# Mutating a nanobody against ribosomal protein bL21

The target was large ribosomal subunit protein bL21 from Candidatus Woykebacteria.

Target sequence: MKYAVIRTGGKQYKVMEGQTLVIEKVDVEKEKPIEFDQVLLLVEDDKAKIGQPILEAKVKAKVIDHIKGEKIDVFKYKAKTGYHRKIGHRQNLTKVQIEKIG

Starting nanobody, numbered sequentially rather than by an antibody scheme: QVQLQESGGGLVQAGGSLRLSCAASGSISGNIIFDWDRQAPGKQRELVATILSSGSTPYADSVKGRFTISRDNAKNTVYLQMNSLKPEDTAVYYCNAFLFRREAVGPQYWGQGTQVTVSS

In silico complex, binder last:
Amino acid sequence: MKYAVIRTGGKQYKVMEGQTLVIEKVDVEKEKPIEFDQVLLLVEDDKAKIGQPILEAKVKAKVIDHIKGEKIDVFKYKAKTGYHRKIGHRQNLTKVQIEKIG
Amino acid sequence: QVQLQESGGGLVQAGGSLRLSCAASGSISGNIIFDWDRQAPGKQRELVATILSSGSTPYADSVKGRFTISRDNAKNTVYLQMNSLKPEDTAVYYCNAFLFRREAVGPQYWGQGTQVTVSS
Repeated sequence: MKYAVIRTGGKQYKVMEGQTLVIEKVDVEKEKPIEFDQVLLLVEDDKAKIGQPILEAKVKAKVIDHIKGEKIDVFKYKAKTGYHRKIGHRQNLTKVQIEKIG
Repeated sequence: QVQLQESGGGLVQAGGSLRLSCAASGSISGNIIFDWDRQAPGKQRELVATILSSGSTPYADSVKGRFTISRDNAKNTVYLQMNSLKPEDTAVYYCNAFLFRREAVGPQYWGQGTQVTVSS
């Protein structure tokens, strides 16, 4: 059993081959390959390779789709007027399928 | 420094169940990743169960359908529910952890292990 931890978009993701996951948006067209080269950790059975801070390993994936996250309220406070307001925001996200670790 | 404490091991008859716990304590800042491993006498240690960022919980083929990993983030605790135990599951069970700080992984931490013995 093998997994990796990658860093992309300022976030870290623990992933395995064949997995589909949603990450911070990447600028790669739908159905195109992407390669994650910031691999922080690789674990395979009884072995762990810990990046210092990055391993030479790569994680290959394919972009499945670009999506919007759930709507969230962003709270804004205007100190000058004492006004509080709430605005909606949706995160830009990308769905990928992990094809190969290593 | 992180310290891991396993509990819940013991002697059980085949077909029985046990629930292991592993609590992390000490200097925990950032995200912590838990794995369950086991080592039978004279065998290599194997990764038994983990939790992915998607929420998926993959298992070693030998335990699929019988073991369930879960975690309580508020308590920094990971669990392993072991059902339908077989003599082949006899091993020392270890939790281990990686602590992630910003853009780097710290060292790997191991608990002392808890013995699980399954009698026929």

All structures here were computed, so every effect on binding is a prediction rather than a measurement.

## Y59S

The first mutation replaced Tyr59 in the binder's CDR2 with serine. The tyrosine only grazed the target's Met1.

This change was expected to help, and the mutant became the baseline. Ser59 had just as little contact with Met1, but the neighboring binder residue, Ala60, now rested against it. Removing a bulky ring that contributed little may have let this stretch settle closer to the target.

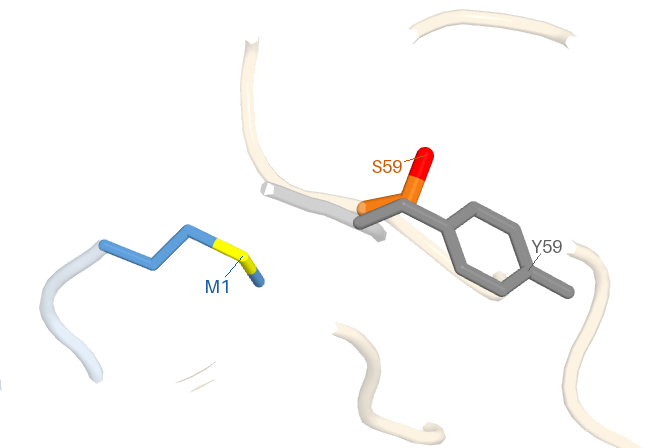
Y59S beside target Met1, with the old side chain in gray, the new one in orange and the target in blue. In every panel, a dashed line is a polar contact in that particular model; the text follows the consensus of the predictions, so the two can differ.

## P58F

Next door, binder Pro58 lay against the target's Met1 and Met16. It was exchanged for phenylalanine.

The mutation was expected to hurt badly, and proline stayed. The mutant could not be placed reliably on the target, leaving no new contacts to inspect. Proline's compact ring may have fitted the methionines and shaped the backbone in a way that a large aromatic group could not.

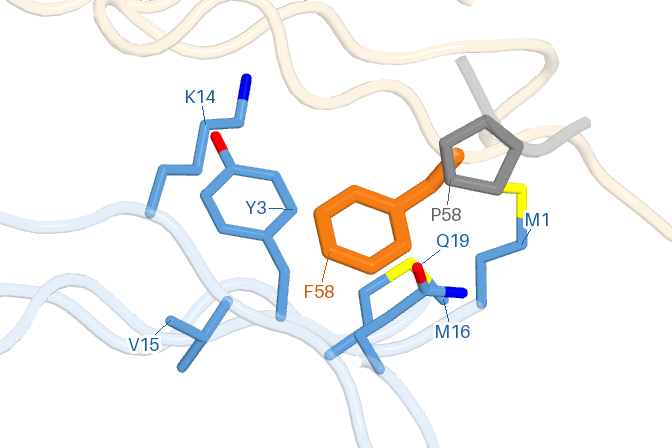
P58F overlaid on the baseline pose, with target residues including Met1, Tyr3 and Met16.

## S53L

Ser53 in CDR2 touched the target's Tyr13 and Lys14, and both its side chain and its backbone hydrogen-bonded to the Lys14 backbone. This mutant carried leucine instead.

Leucine was expected to hurt severely and was dropped. Modeling produced no trustworthy complex. A likely explanation is that this spot called for a small hydrogen-bonding group close to the target's main chain, whereas leucine is bulky and nonpolar.

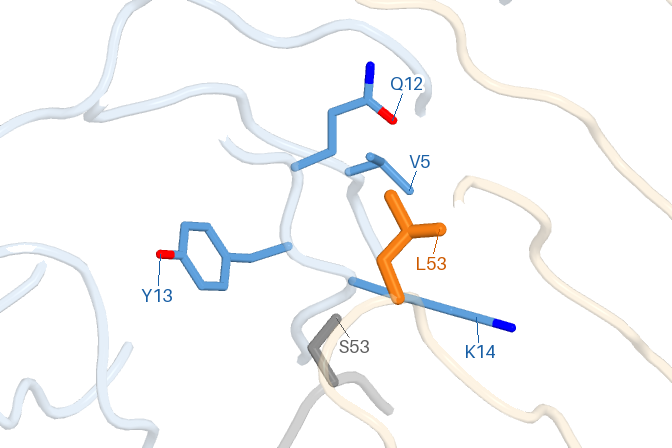
S53L superimposed on the baseline pose, near target Val5, Gln12, Tyr13 and Lys14.

## D35F

In CDR1, Asp35 formed a salt bridge with target Lys14 and sat against target Tyr3, to which it also hydrogen-bonded. It was mutated to phenylalanine.

The swap was expected to do a great deal of harm, so the baseline kept aspartate. No convincing binding mode emerged. Phenylalanine can supply neither the charge nor the hydrogen bond, and it probably also crowded a site suited to a short carboxylate.

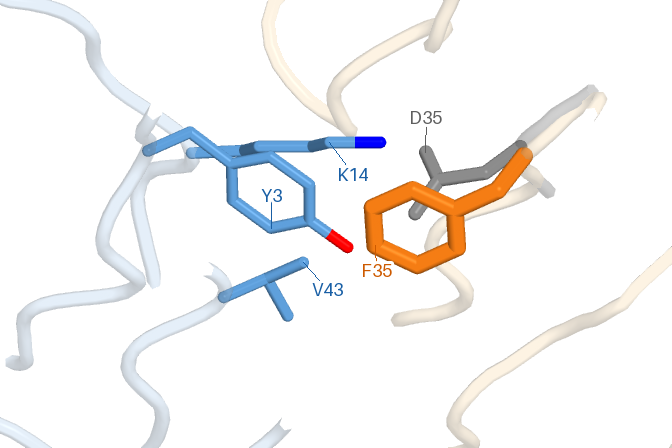
D35F placed on the baseline pose, with target Tyr3, Lys14 and Val43.

## L52T

Binder Leu52, in CDR2, spread across the target's Lys14, Val15, Met16 and Gln19. Threonine took its place.

This mutation was expected to hurt greatly and was not kept. The nanobody's position became too uncertain to read contacts from. Threonine is shorter and more polar than leucine, so it plausibly failed to cover the same patch.

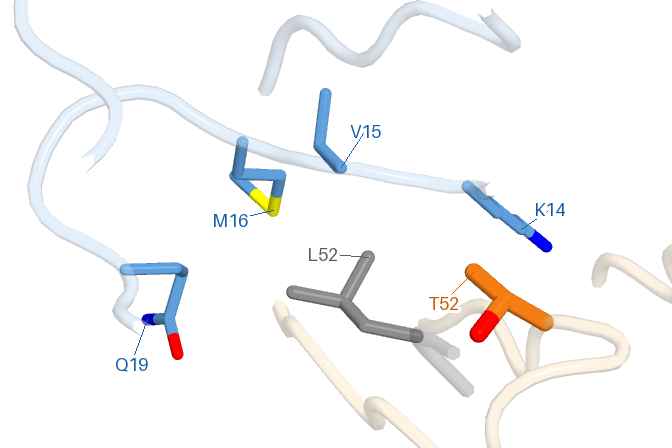
L52T overlaid on the baseline pose, among target Lys14, Val15, Met16 and Gln19.

## F34Y

Phe34 in CDR1 met the target through a hydrogen bond from its backbone to Lys14. Changing it to tyrosine added a hydroxyl to the ring.

Predicted binding was essentially unchanged, and the baseline retained phenylalanine. Tyr34 made the same backbone bond. Because the contact did not involve the ring, the extra hydroxyl probably had nothing on the target to engage.

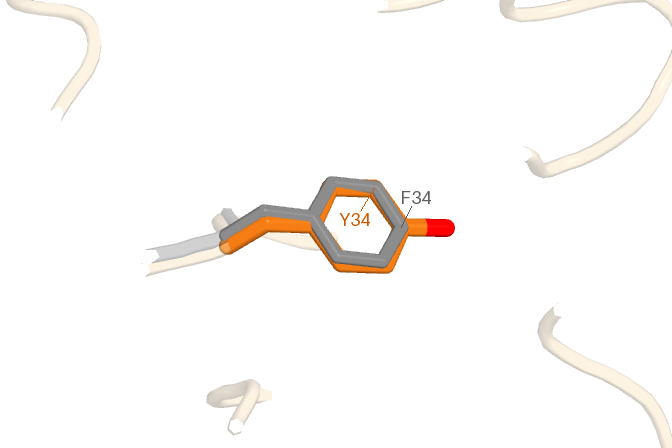
F34Y in close-up, with no target residue near enough to be drawn.

## L52A

Another mutation at binder position 52 trimmed leucine to alanine, removing most of the side chain that had reached target Lys14, Val15, Met16 and Gln19.

The trim was expected to hurt, so Leu52 remained. Ala52 touched only Lys14, and other binder residues lost interactions with that lysine: Asp35 its salt bridge, Thr50 its packing and Ile51 its backbone hydrogen bond. Thr50 picked up a contact with target Tyr3. Taken with the threonine mutant, this suggested that leucine's nonpolar reach both covered the surface and helped hold the arrangement around Lys14.

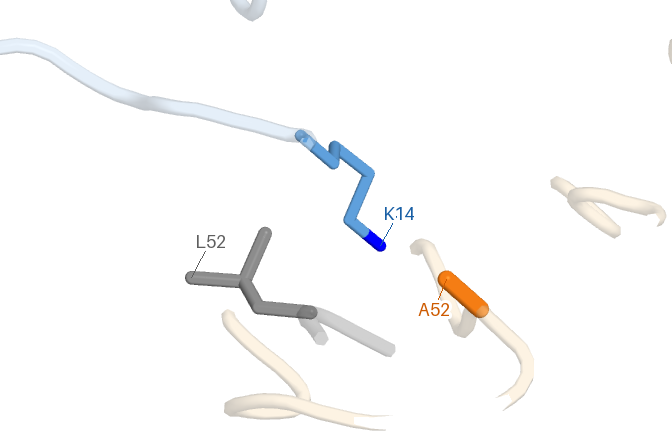
L52A beside target Lys14, with the baseline binder laid onto the mutant's pose.

## P58G

Binder Pro58 was changed to glycine, taking away the ring that leaned on target Met1 and Met16.

Glycine was expected to hurt heavily and was set aside. As with phenylalanine, there was no dependable model of the complex. With both a larger and a smaller residue disfavored, the position seemed to rely on proline's particular shape, its backbone rigidity or both.

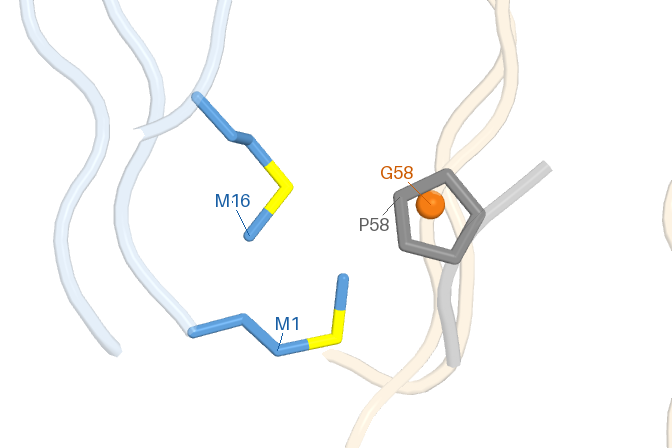
P58G superimposed on the baseline pose, next to target Met1 and Met16.

## R102P

Arg102 in CDR3 used its backbone to hydrogen-bond with the target's Gln12. This mutant put proline there.

The substitution was expected to be very harmful, and arginine was retained. The model could not settle on a bound arrangement. Proline lacks a backbone amide hydrogen and restricts how the chain bends, either of which could have upset a loop that met the target through its main chain.

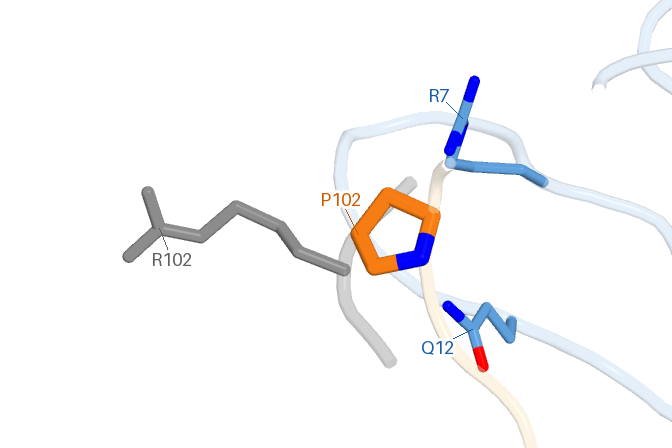
R102P with target Arg7 and Gln12.

## D35E

Replacing binder Asp35 with glutamate kept the negative charge and lengthened the side chain by one carbon. The aspartate had hydrogen-bonded to target Tyr3 and paired with target Lys14.

Even this conservative mutation was expected to hurt sharply, and it was discarded. It yielded no reliable pose. Charge alone was apparently insufficient: the carboxylate may have needed aspartate's exact reach to meet Tyr3 and Lys14 together.

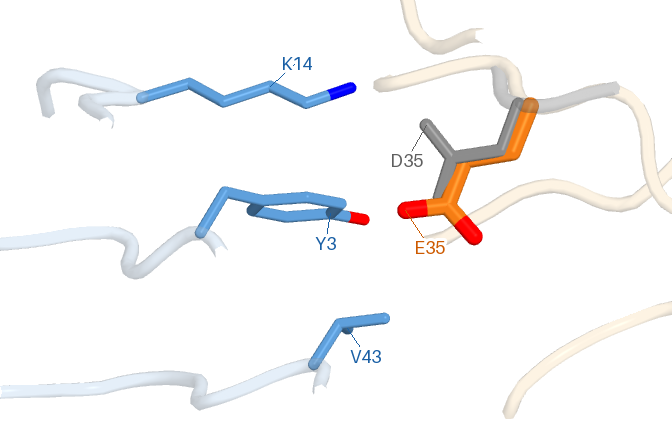
D35E placed on the baseline pose, near target Tyr3, Lys14 and Val43.

## F100I

Phe100 in CDR3 pressed against the target's Val5, Gln12, Leu40 and Leu41. It was replaced by isoleucine, which is smaller but still hydrophobic.

Isoleucine was expected to help, and F100I joined Y59S in the baseline. Ile100 kept the contacts with Val5 and Gln12 but no longer reached the leucines, while binder Val105 gained a contact with Leu41. The smaller side chain may have allowed CDR3 as a whole to fit better, even though position 100 itself touched less of the target.

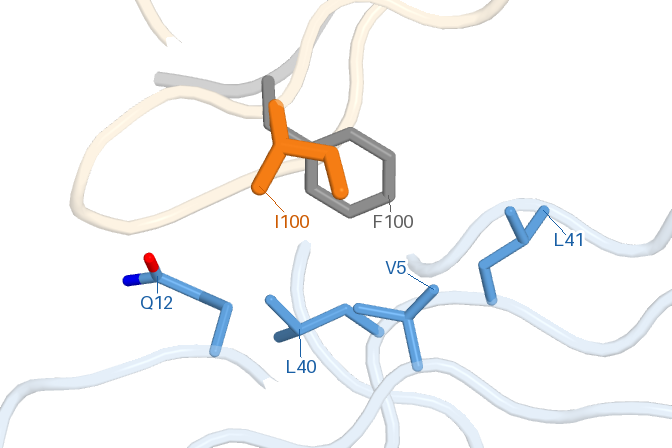
F100I among target Val5, Gln12, Leu40 and Leu41.

## S54L

Ser54 in CDR2 made a hydrogen bond with the target's Gln19. The next mutant substituted leucine.

This was expected to hurt, and serine kept its place. Leu54 found a nonpolar partner in target Leu21 but gave up the bond to Gln19. The new hydrophobic contact apparently did not repay the loss of the polar one.

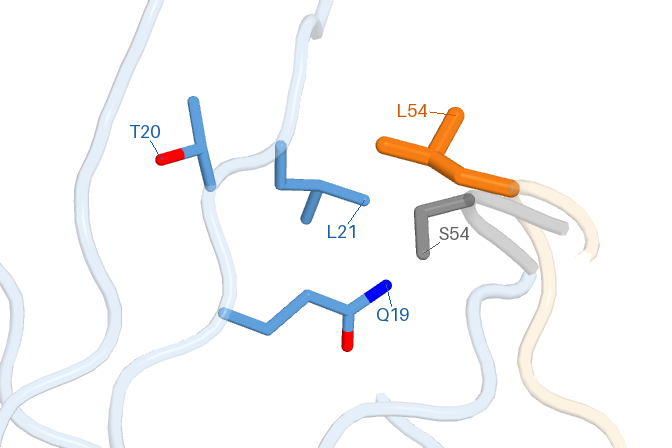
S54L alongside target Gln19, Thr20 and Leu21.

## S53P

Proline was tried in place of binder Ser53, which nestled against target Tyr13 and Lys14 and hydrogen-bonded to the Lys14 backbone.

The mutation was expected to hurt a great deal and went no further. No credible complex was obtained. Proline removes both the hydroxyl and the backbone amide hydrogen, so it probably could not reproduce serine's close pairing with the target strand.

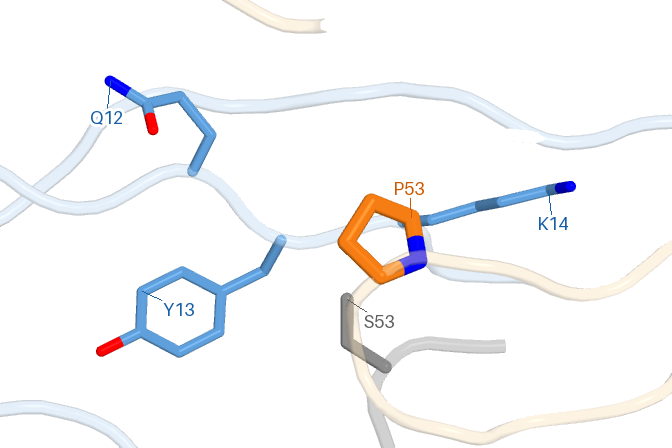
S53P overlaid on the baseline pose, with target Gln12, Tyr13 and Lys14.

## S59V

Binder Ser59, introduced by the first mutation, made only glancing contact with target Met1. It was now changed to valine.

Valine was expected neither to help nor to hurt appreciably, so serine stayed. Val59 likewise just brushed Met1, and binder Pro58 lost its contact with that methionine at no evident cost. Position 59 seemed to accept a small residue whether polar or nonpolar.

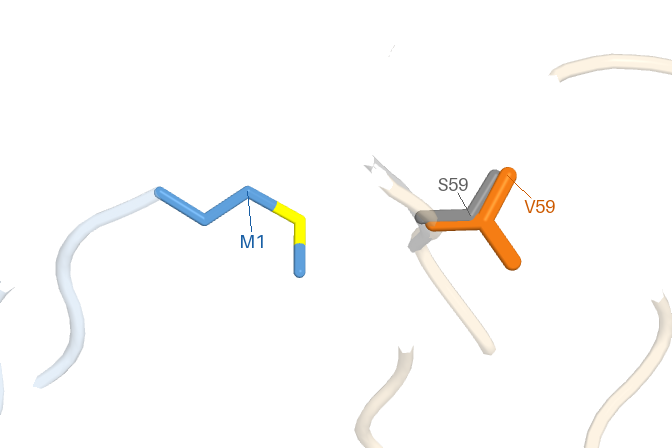
S59V next to target Met1.

## S53D

This mutant exchanged binder Ser53 for aspartate, placing a charge where serine had met target Tyr13 and bonded to the backbone of Lys14.

Aspartate was expected to hurt severely and was not adopted. Asp53 still hydrogen-bonded to the Lys14 backbone, but the backbone-to-backbone bond and the packing against Tyr13 and Lys14 disappeared. The binder also lost the Phe34 backbone bond to Lys14, the Leu52 contact with Val15 and the Ser54 bond to Gln19. Together with leucine and proline, this pointed to a tight site suited to a small, neutral hydroxyl.

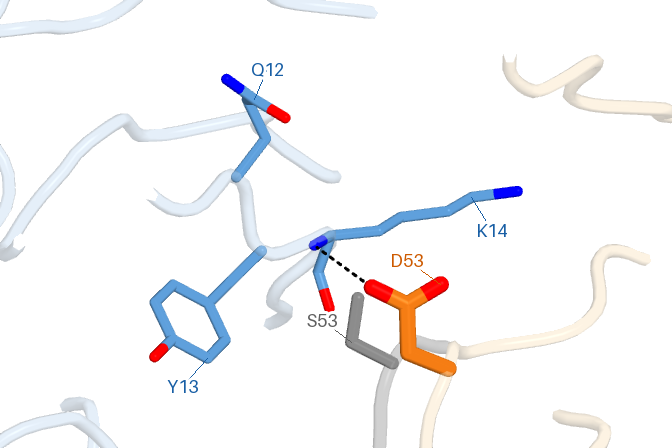
S53D beside target Gln12, Tyr13 and Lys14.

## R102T

Binder Arg102, whose link to the target was its backbone hydrogen bond with Gln12, was mutated to threonine.

Little difference in binding was expected, and the baseline stood. The Thr102 backbone bonded to target Arg7 as well as Gln12, while binder Glu103 lost its own backbone bond to Arg7, perhaps an even trade. The contrast with proline suggested that a suitable backbone mattered more here than arginine's length or charge.

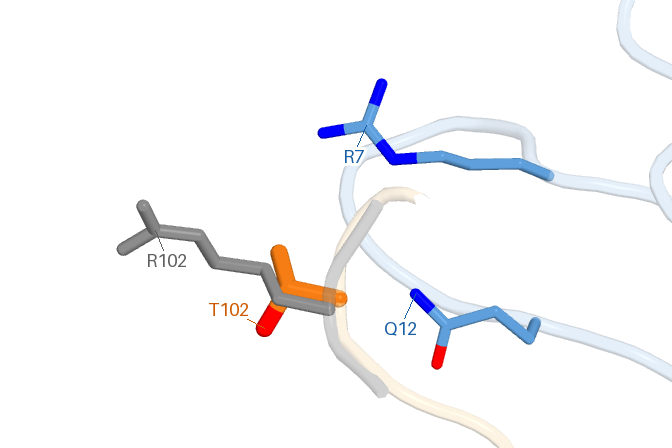
R102T near target Arg7 and Gln12.

## F98I

Phe98 in CDR3 covered a hydrophobic patch formed by target Leu41, Val43, Ala48 and Ile50. It was swapped for isoleucine.

Here isoleucine was expected to hurt badly, and phenylalanine was kept. Ile98 reached only Leu41. Farther along the binder loop, Arg102 and Glu103 lost their backbone bonds to target Gln12 and Arg7, respectively, and Val105 lost contact with Leu41. The broad ring probably anchored CDR3, which would explain why the same substitution fared so differently at position 100.

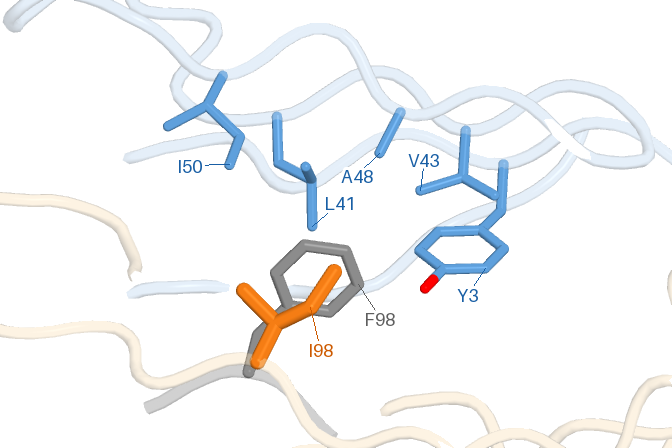
F98I with target Tyr3, Leu41, Val43, Ala48 and Ile50.

## The final design: Y59S and F100I

The best design carried Y59S and F100I. It was predicted to bind better than the starting nanobody, and its interface was modeled with confidence.

Final sequence: QVQLQESGGGLVQAGGSLRLSCAASGSISGNIIFDWDRQAPGKQRELVATILSSGSTPSADSVKGRFTISRDNAKNTVYLQMNSLKPEDTAVYYCNAFLIRREAVGPQYWGQGTQVTVSS

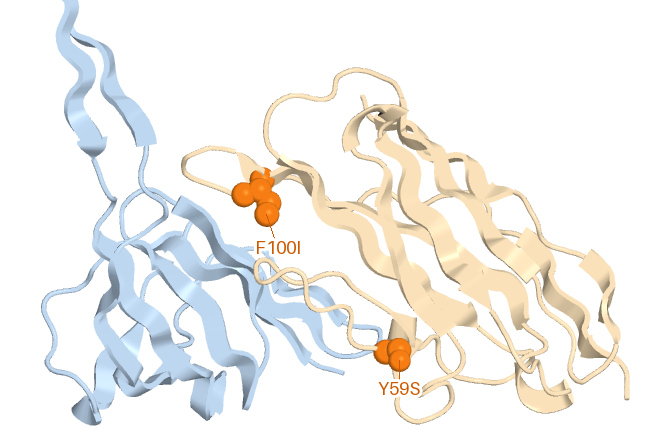
The whole final complex, with the target in pale blue, the binder in pale orange and the Y59S and F100I side chains as orange spheres.

## What this target wanted from a binder

The predictions favored a precise fit around target Lys14 and its neighbors. On the binder, that meant a short acidic side chain at Asp35, a small neutral hydroxyl at Ser53, nonpolar bulk at Leu52 and a hydrogen-bonding group at Ser54 for target Gln19. Nearby, the compact, rigid Pro58 suited target Met1 and Met16.

In CDR3, the models favored the aromatic Phe98 over the target's hydrophobic patch and the smaller Ile100 against target Val5 and Gln12. Binder Glu103 formed a salt bridge with target Arg7, and framework residues Gln44 and Arg45 bonded to target Asp46, but no mutation tested their importance.

There was more freedom where binder side chains contributed little: position 34 accepted tyrosine, 102 accepted threonine, and 59 did about equally well with serine or valine. The changes to avoid, by these predictions, were proline where the binder's backbone made hydrogen bonds (53 and 102), larger residues at the polar sites (35, 53 and 54), smaller ones at Leu52 or Phe98, and the loss of Pro58.